# Fitting a nanobody to a helical patch on a hydrolase

A methionine reaches out from a helix of L-2-amino-thiazoline-4-carboxylic acid hydrolase, a Bacillota enzyme, offering a flexible, oily side chain to a binder. This enzyme is our target, and the binder is a 119-residue nanobody. All structures and binding outcomes here are computed predictions, and none comes from an experiment.

Target sequence: MSITNEAKIKDPSTQAMRGLCAKRATTICYMIDEAKKLGLDDAFARKAIWQYGLDIGNEIKKQMKDPSDMVEFAEFFGIGFDKNIYEMQTVAADAEKLHIDFHYCPYVAQWLKMGRPVAELDRLCDIAMEGDRAIGACFEDFKFTLGKTIAQGNCVCEIRFDKVGK

Starting nanobody: QVQLVESGGGLVQPGGSLRLSCAASGSDLIPVLMGWYRQAPGEQRESVASMLIGGDPAYADSVKGRFTISRDNAKNTVALQMNSLKPEDTAVYYCHALVYTDLLQSEYWGQGTQVTVSS

Numbering runs sequentially along each chain, with no antibody scheme applied. The nanobody's CDR1 and CDR3 loops gather around that methionine, Met17, while its framework and CDR2 meet the target's stretch from Asp11 to Lys23. CDR3 also reaches the target's Phe81 and a helix carrying Asp55, Ile56, Glu59 and Ile60. Each step mutates the current lead, meaning the best design so far, and is compared with it.

## CDR1 and the tip of CDR3

What does L33H do in CDR1? It is predicted to diminish binding greatly, so the starting design remains the current lead. Leu33 rests against the target's Ser13 and Met17, whereas the mutant cannot be placed reliably on the target. A polar ring is probably a poor substitute for leucine beside methionine.

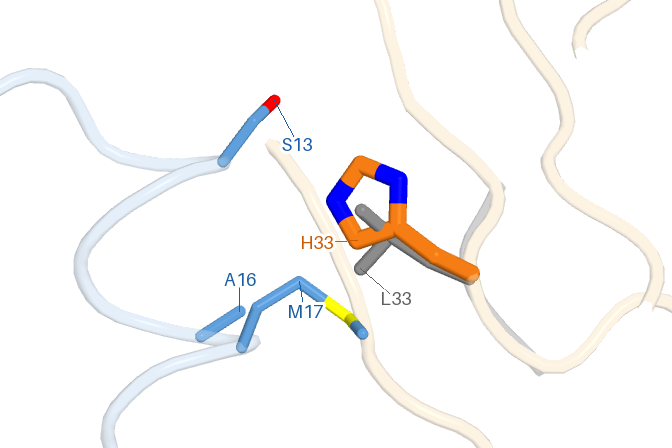
L33H, overlaid on the earlier design's pose, with the old side chain gray, the new one orange and target Ser13, Ala16 and Met17 blue. These views use one predicted model apiece and draw its polar contacts as dashes; the text counts only contacts that most of the models share.

How does D102N fare in CDR3? Predicted binding is improved, and the mutation is carried forward. Asp102 holds a negative charge close to the target's Glu59, which is also negative. Asparagine keeps the contact with a similar shape and no charge, which likely relieves the repulsion.

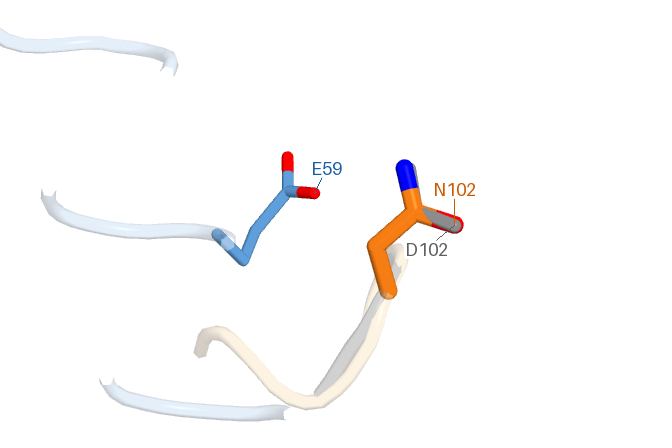
D102N beside target Glu59.

## CDR2 and its partner loops

What follows from L52T and A58V, both in CDR2? The design is predicted to bind more tightly and becomes the current lead. Thr52 keeps leucine's contacts with the target's Ala16 and Leu20, while Val58 extends alanine's reach from target Pro12 to Gln15 and Ala16. The binder's Tyr37 and Ser50 gain hydrogen bonds to target Ser13, with Ser50 releasing the Pro12 backbone. A snugger fit may explain the gain, though neither mutation can be credited alone.

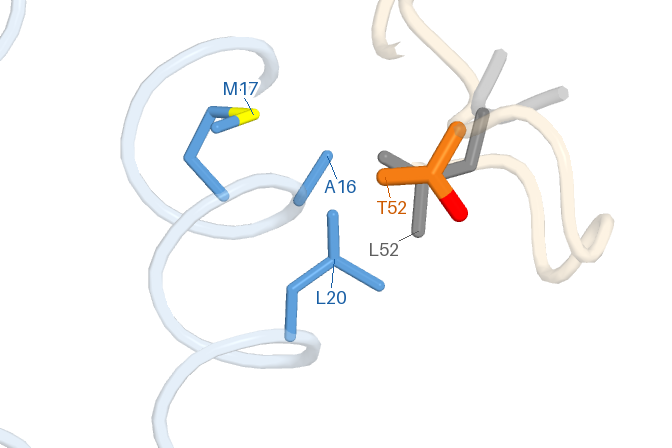
L52T with target Ala16, Met17 and Leu20.

What about T52A with H96S in CDR3? Predicted binding is essentially unchanged, and neither is kept. Ala52 still meets the target's Ala16 and Leu20, and Ser96 gives up only histidine's faint contact with target Ser13 and Phe81. Gains elsewhere at the target's Phe81 and Lys23 may offset losses at Asp11 and Ser13.

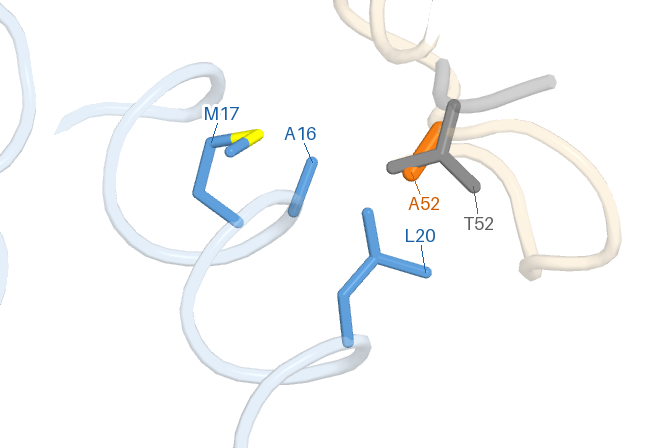
T52A with target Ala16, Met17 and Leu20.

Where does a step pairing V58N with L103Y in CDR3 take us? Predicted binding is weaker, so the current lead stands. Both positions keep their partners, and Tyr103 even adds a hydrogen bond to the target's Asp55. However, the binder's Tyr100 leaves target Met17 and its Leu104 leaves Ile60, suggesting that a new hydrogen bond need not repay lost nonpolar contact.

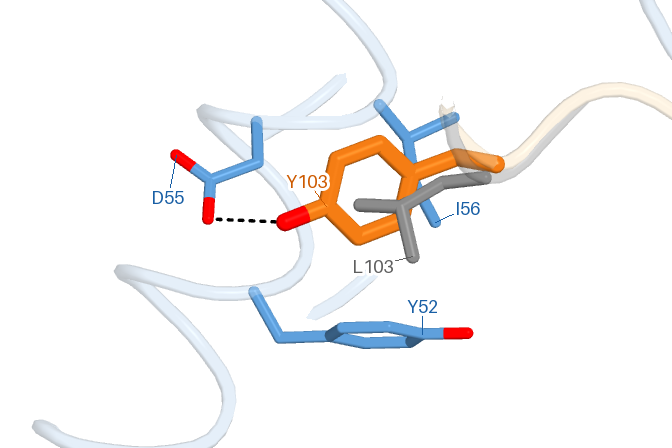
L103Y with target Tyr52, Asp55 and Ile56.

How do V32F in CDR1 and S50L in CDR2 behave together? The result is expected to be a far weaker binder and is dropped. In the current lead, Val32 touches the target's Met17 and Ser50 hydrogen-bonds to its Ser13, but the mutant has no dependable docked arrangement. Crowding or the loss of a hydroxyl could be responsible.

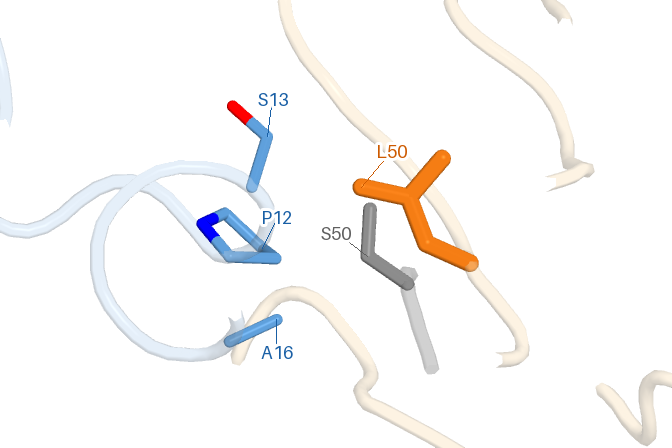
S50L near target Pro12, Ser13 and Ala16.

Does lengthening a CDR2 acid through D56E matter? Predicted binding stays about the same, and aspartate is retained. Asp56 only grazes the target's Lys23 in the current lead, and Glu56 finds no lasting partner. The charge is preserved, and there seems to be little contact to lose.

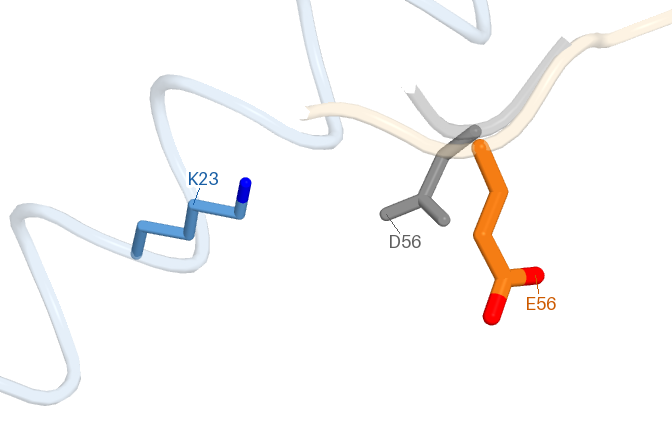
D56E near target Lys23.

## CDR3 across Met17, Phe81 and the acidic helix

What happens when Y100R puts a positive charge in CDR3? Predicted binding is reduced, so tyrosine stays. Tyr100 lies against the target's Met17, while arginine settles on nothing. Other contacts go too, including the hydrogen bond from binder Gln105 to the backbone of target Phe81, so the cost may come from disturbing the loop.

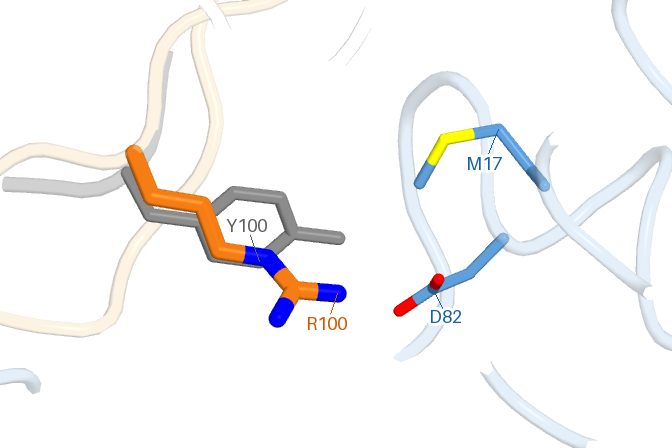
Y100R with target Met17 and Asp82.

And P57S in CDR2 with L98I in CDR3? This step is predicted to boost binding, and both mutations join the current lead. Position 57 has no stable target contact before or after, and Ile98 touches the target's Met17 and Phe81 just as leucine does. The binder's Glu107 now reaches Phe81, while its Tyr100 eases away from Met17. These contacts do not clearly explain the gain or show which mutation supplies it.

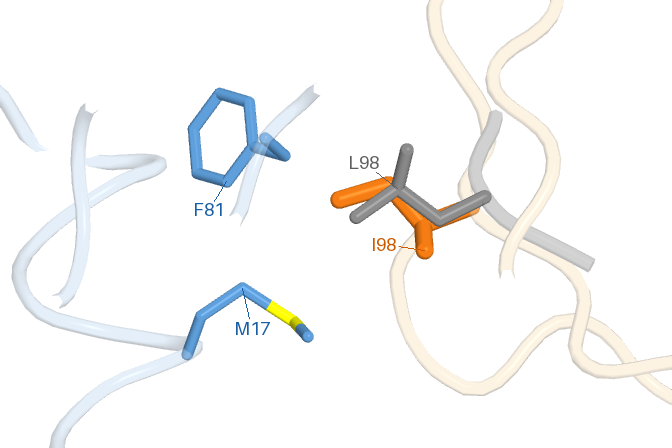
L98I with target Met17 and Phe81.

What comes of adding aromatic rings to CDR3 with I98F and Q105Y? Predicted binding is much weaker, and both are discarded. Phe98 keeps the target's Phe81 but loses Met17. Tyr105 meets Met17 instead, abandoning glutamine's hydrogen bonds to the target's Asp82 and Phe81 backbone. Hydrogen bonds to target Ser13 also break, as though the rings change how the nanobody sits.

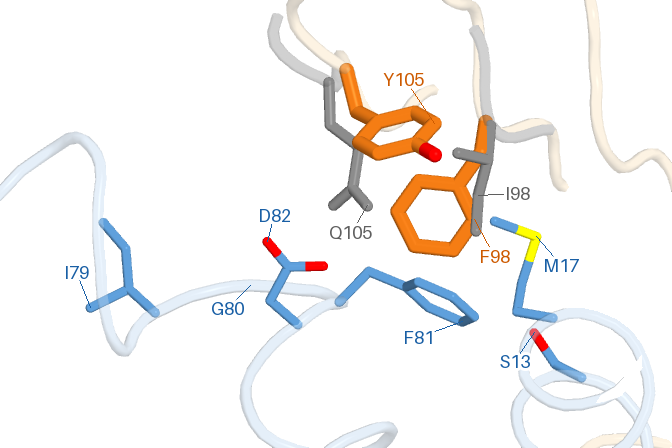
Q105Y and I98F with target Ser13, Met17, Phe81 and Asp82.

How does the CDR3 tip take N102L and L104V? The variant is predicted to bind far more weakly and is set aside. Leu102 still touches the target's Glu59, but offers that acid no polar group. Val104 also touches Glu59, yet loses leucine's contact with target Ile60, plausibly because it is shorter. Either change could contribute.

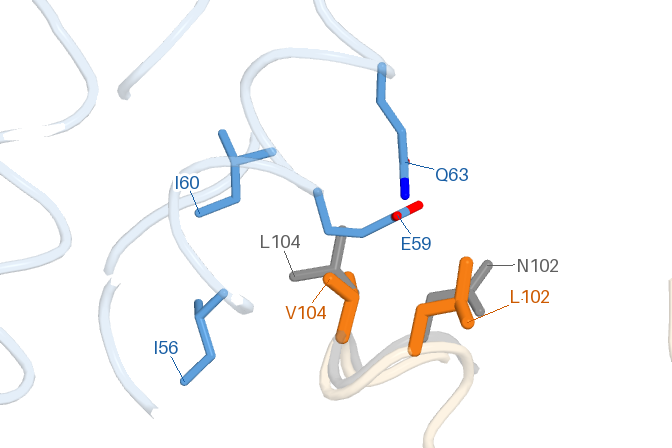
L104V and N102L with target Ile56, Glu59, Ile60 and Gln63.

What if Y100R comes with N102T? The pair is predicted to diminish binding, leaving the current lead in place. Arg100, like tyrosine here, merely brushes the target's Met17, and Thr102 loses asparagine's contact with target Glu59. The binder's Gln105 again lets go of target Phe81, which supports the idea that arginine unsettles the loop.

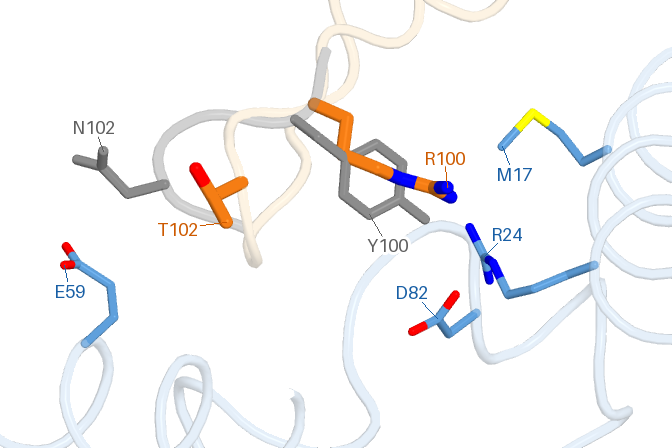
Y100R and N102T with target Met17, Arg24, Glu59 and Asp82.

## The flanks and center of the site

What is the effect of D56T in CDR2 with N102H in CDR3? Predicted binding is sharply reduced, and neither is adopted. In the current lead, Asp56 forms a salt bridge with the target's Lys23, which neutral threonine cannot replace. His102 stays against target Glu59, but the binder's Gln105 loses its hydrogen bond to Phe81. The damage may arise on either flank.

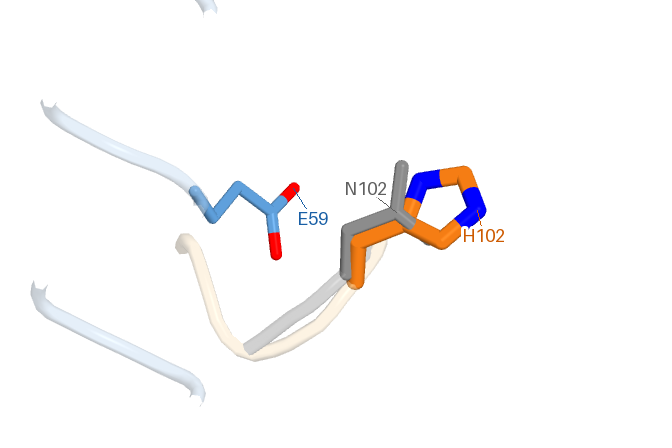
N102H beside target Glu59.

How about D56K with L103F, in the same two loops? This is expected to be a much weaker binder, so the current lead holds. Phe103 keeps leucine's contacts with the target's Asp55 and Ile56, though the binder's Gln105 and Glu107 no longer nestle against target Phe81. Lys56 forfeits the salt bridge and may be repelled by target Lys23, but its share of the loss is uncertain.

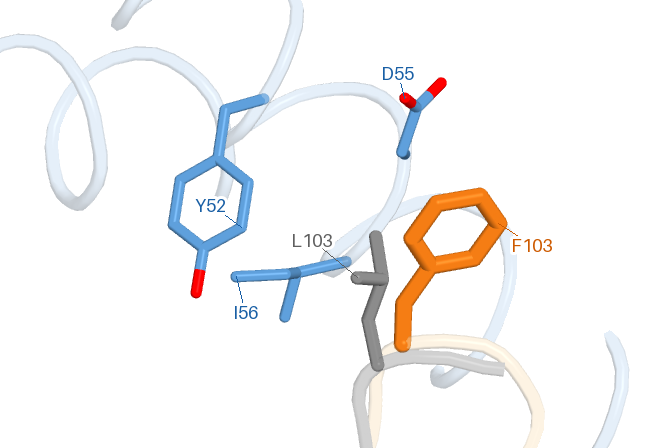
L103F with target Tyr52, Asp55 and Ile56.

What do S50H and Y59M do in CDR2? They leave predicted binding roughly unchanged and are not carried forward. His50 touches the target's Ser13 without serine's hydrogen bond, and Met59, like tyrosine, only skims target Pro12. Position 50 apparently tolerates some bulk, which casts suspicion on V32F in the earlier pairing with S50L, without settling the matter.

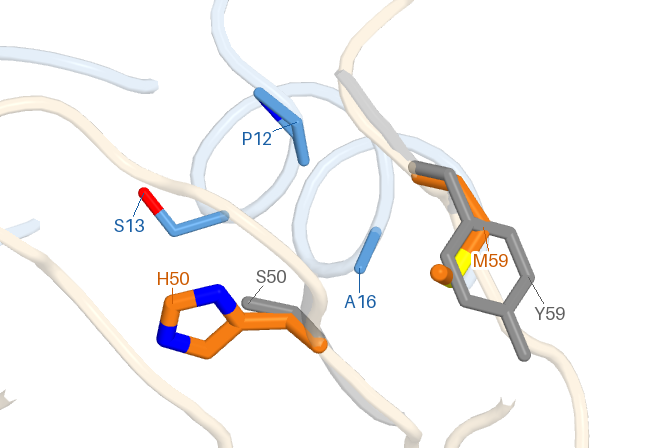
S50H and Y59M with target Pro12, Ser13 and Ala16.

How does I98F fare on its own? Predicted binding is weaker, and isoleucine stays. The ring still meets the target's Met17 and Phe81, but the binder's Gln105 shifts toward target Ile79, and its Ser47 and Ser50 lose hydrogen bonds to Ser13. Phenylalanine seems too bulky to fit here without displacing other contacts.

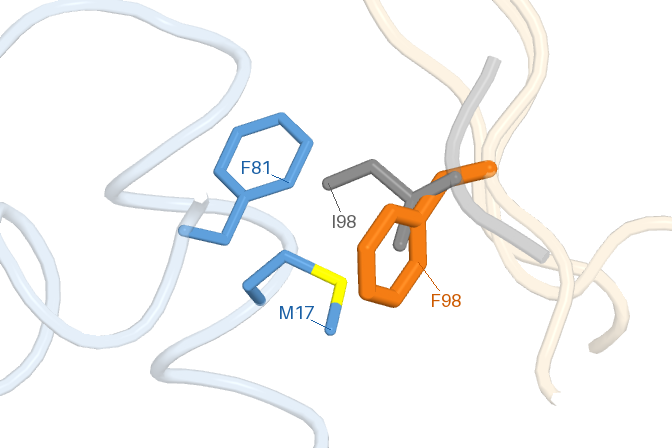
I98F with target Met17 and Phe81.

What results from V58M in CDR2 with L104Y in CDR3? The design is predicted to bind much more weakly and is not kept. Met58 retains valine's contacts with the target's Pro12, Gln15 and Ala16, while Tyr104 keeps target Glu59 but loses Ile60. Val104 loses the same contact, which suggests that leucine's fit matters, although neither replacement is tested alone.

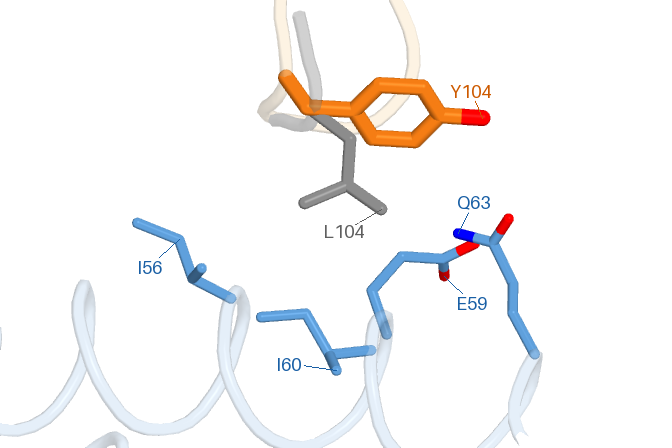
L104Y with target Ile56, Glu59, Ile60 and Gln63.

## The whole interface

The best design overall carries L52T, P57S, A58V, L98I and D102N. Its predicted binding is far stronger than that of the starting nanobody, and its interface is modelled with confidence.

Final nanobody: QVQLVESGGGLVQPGGSLRLSCAASGSDLIPVLMGWYRQAPGEQRESVASMTIGGDSVYADSVKGRFTISRDNAKNTVALQMNSLKPEDTAVYYCHAIVYTNLLQSEYWGQGTQVTVSS

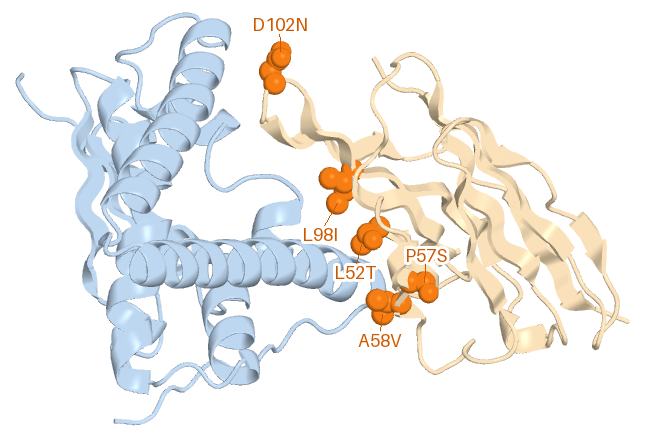
The final complex, with the target pale blue, the binder pale orange and side chains that differ from the start as orange spheres.

At the center, the predictions favor moderately sized aliphatic side chains around the target's Met17: the binder's Val32, Leu33 and Ile98. Ile98 also meets target Phe81, where the binder's Gln105 hydrogen-bonds to the backbone and to neighboring Asp82.

On one flank, the favored design surrounds target Ser13 with the hydroxyls of Tyr37, Ser47 and Ser50, though the last appears replaceable. Compact Thr52 and Val58 cover target Ala16, and an acid at binder position 56 faces target Lys23. On the other flank, the predictions prefer neutral, polar Asn102 beside target Glu59, with Leu103 and Leu104 against the target's Ile56 and Ile60.

Single mutations argue for avoiding histidine at binder position 33, phenylalanine at 98, arginine at 100 and aspartate at 102. With less certainty, because the mutations come in pairs, the predictions also disfavor aromatic rings at 32 and 103 to 105, a shorter side chain at 104, other replacements for Asn102, and removal of the negative charge at 56.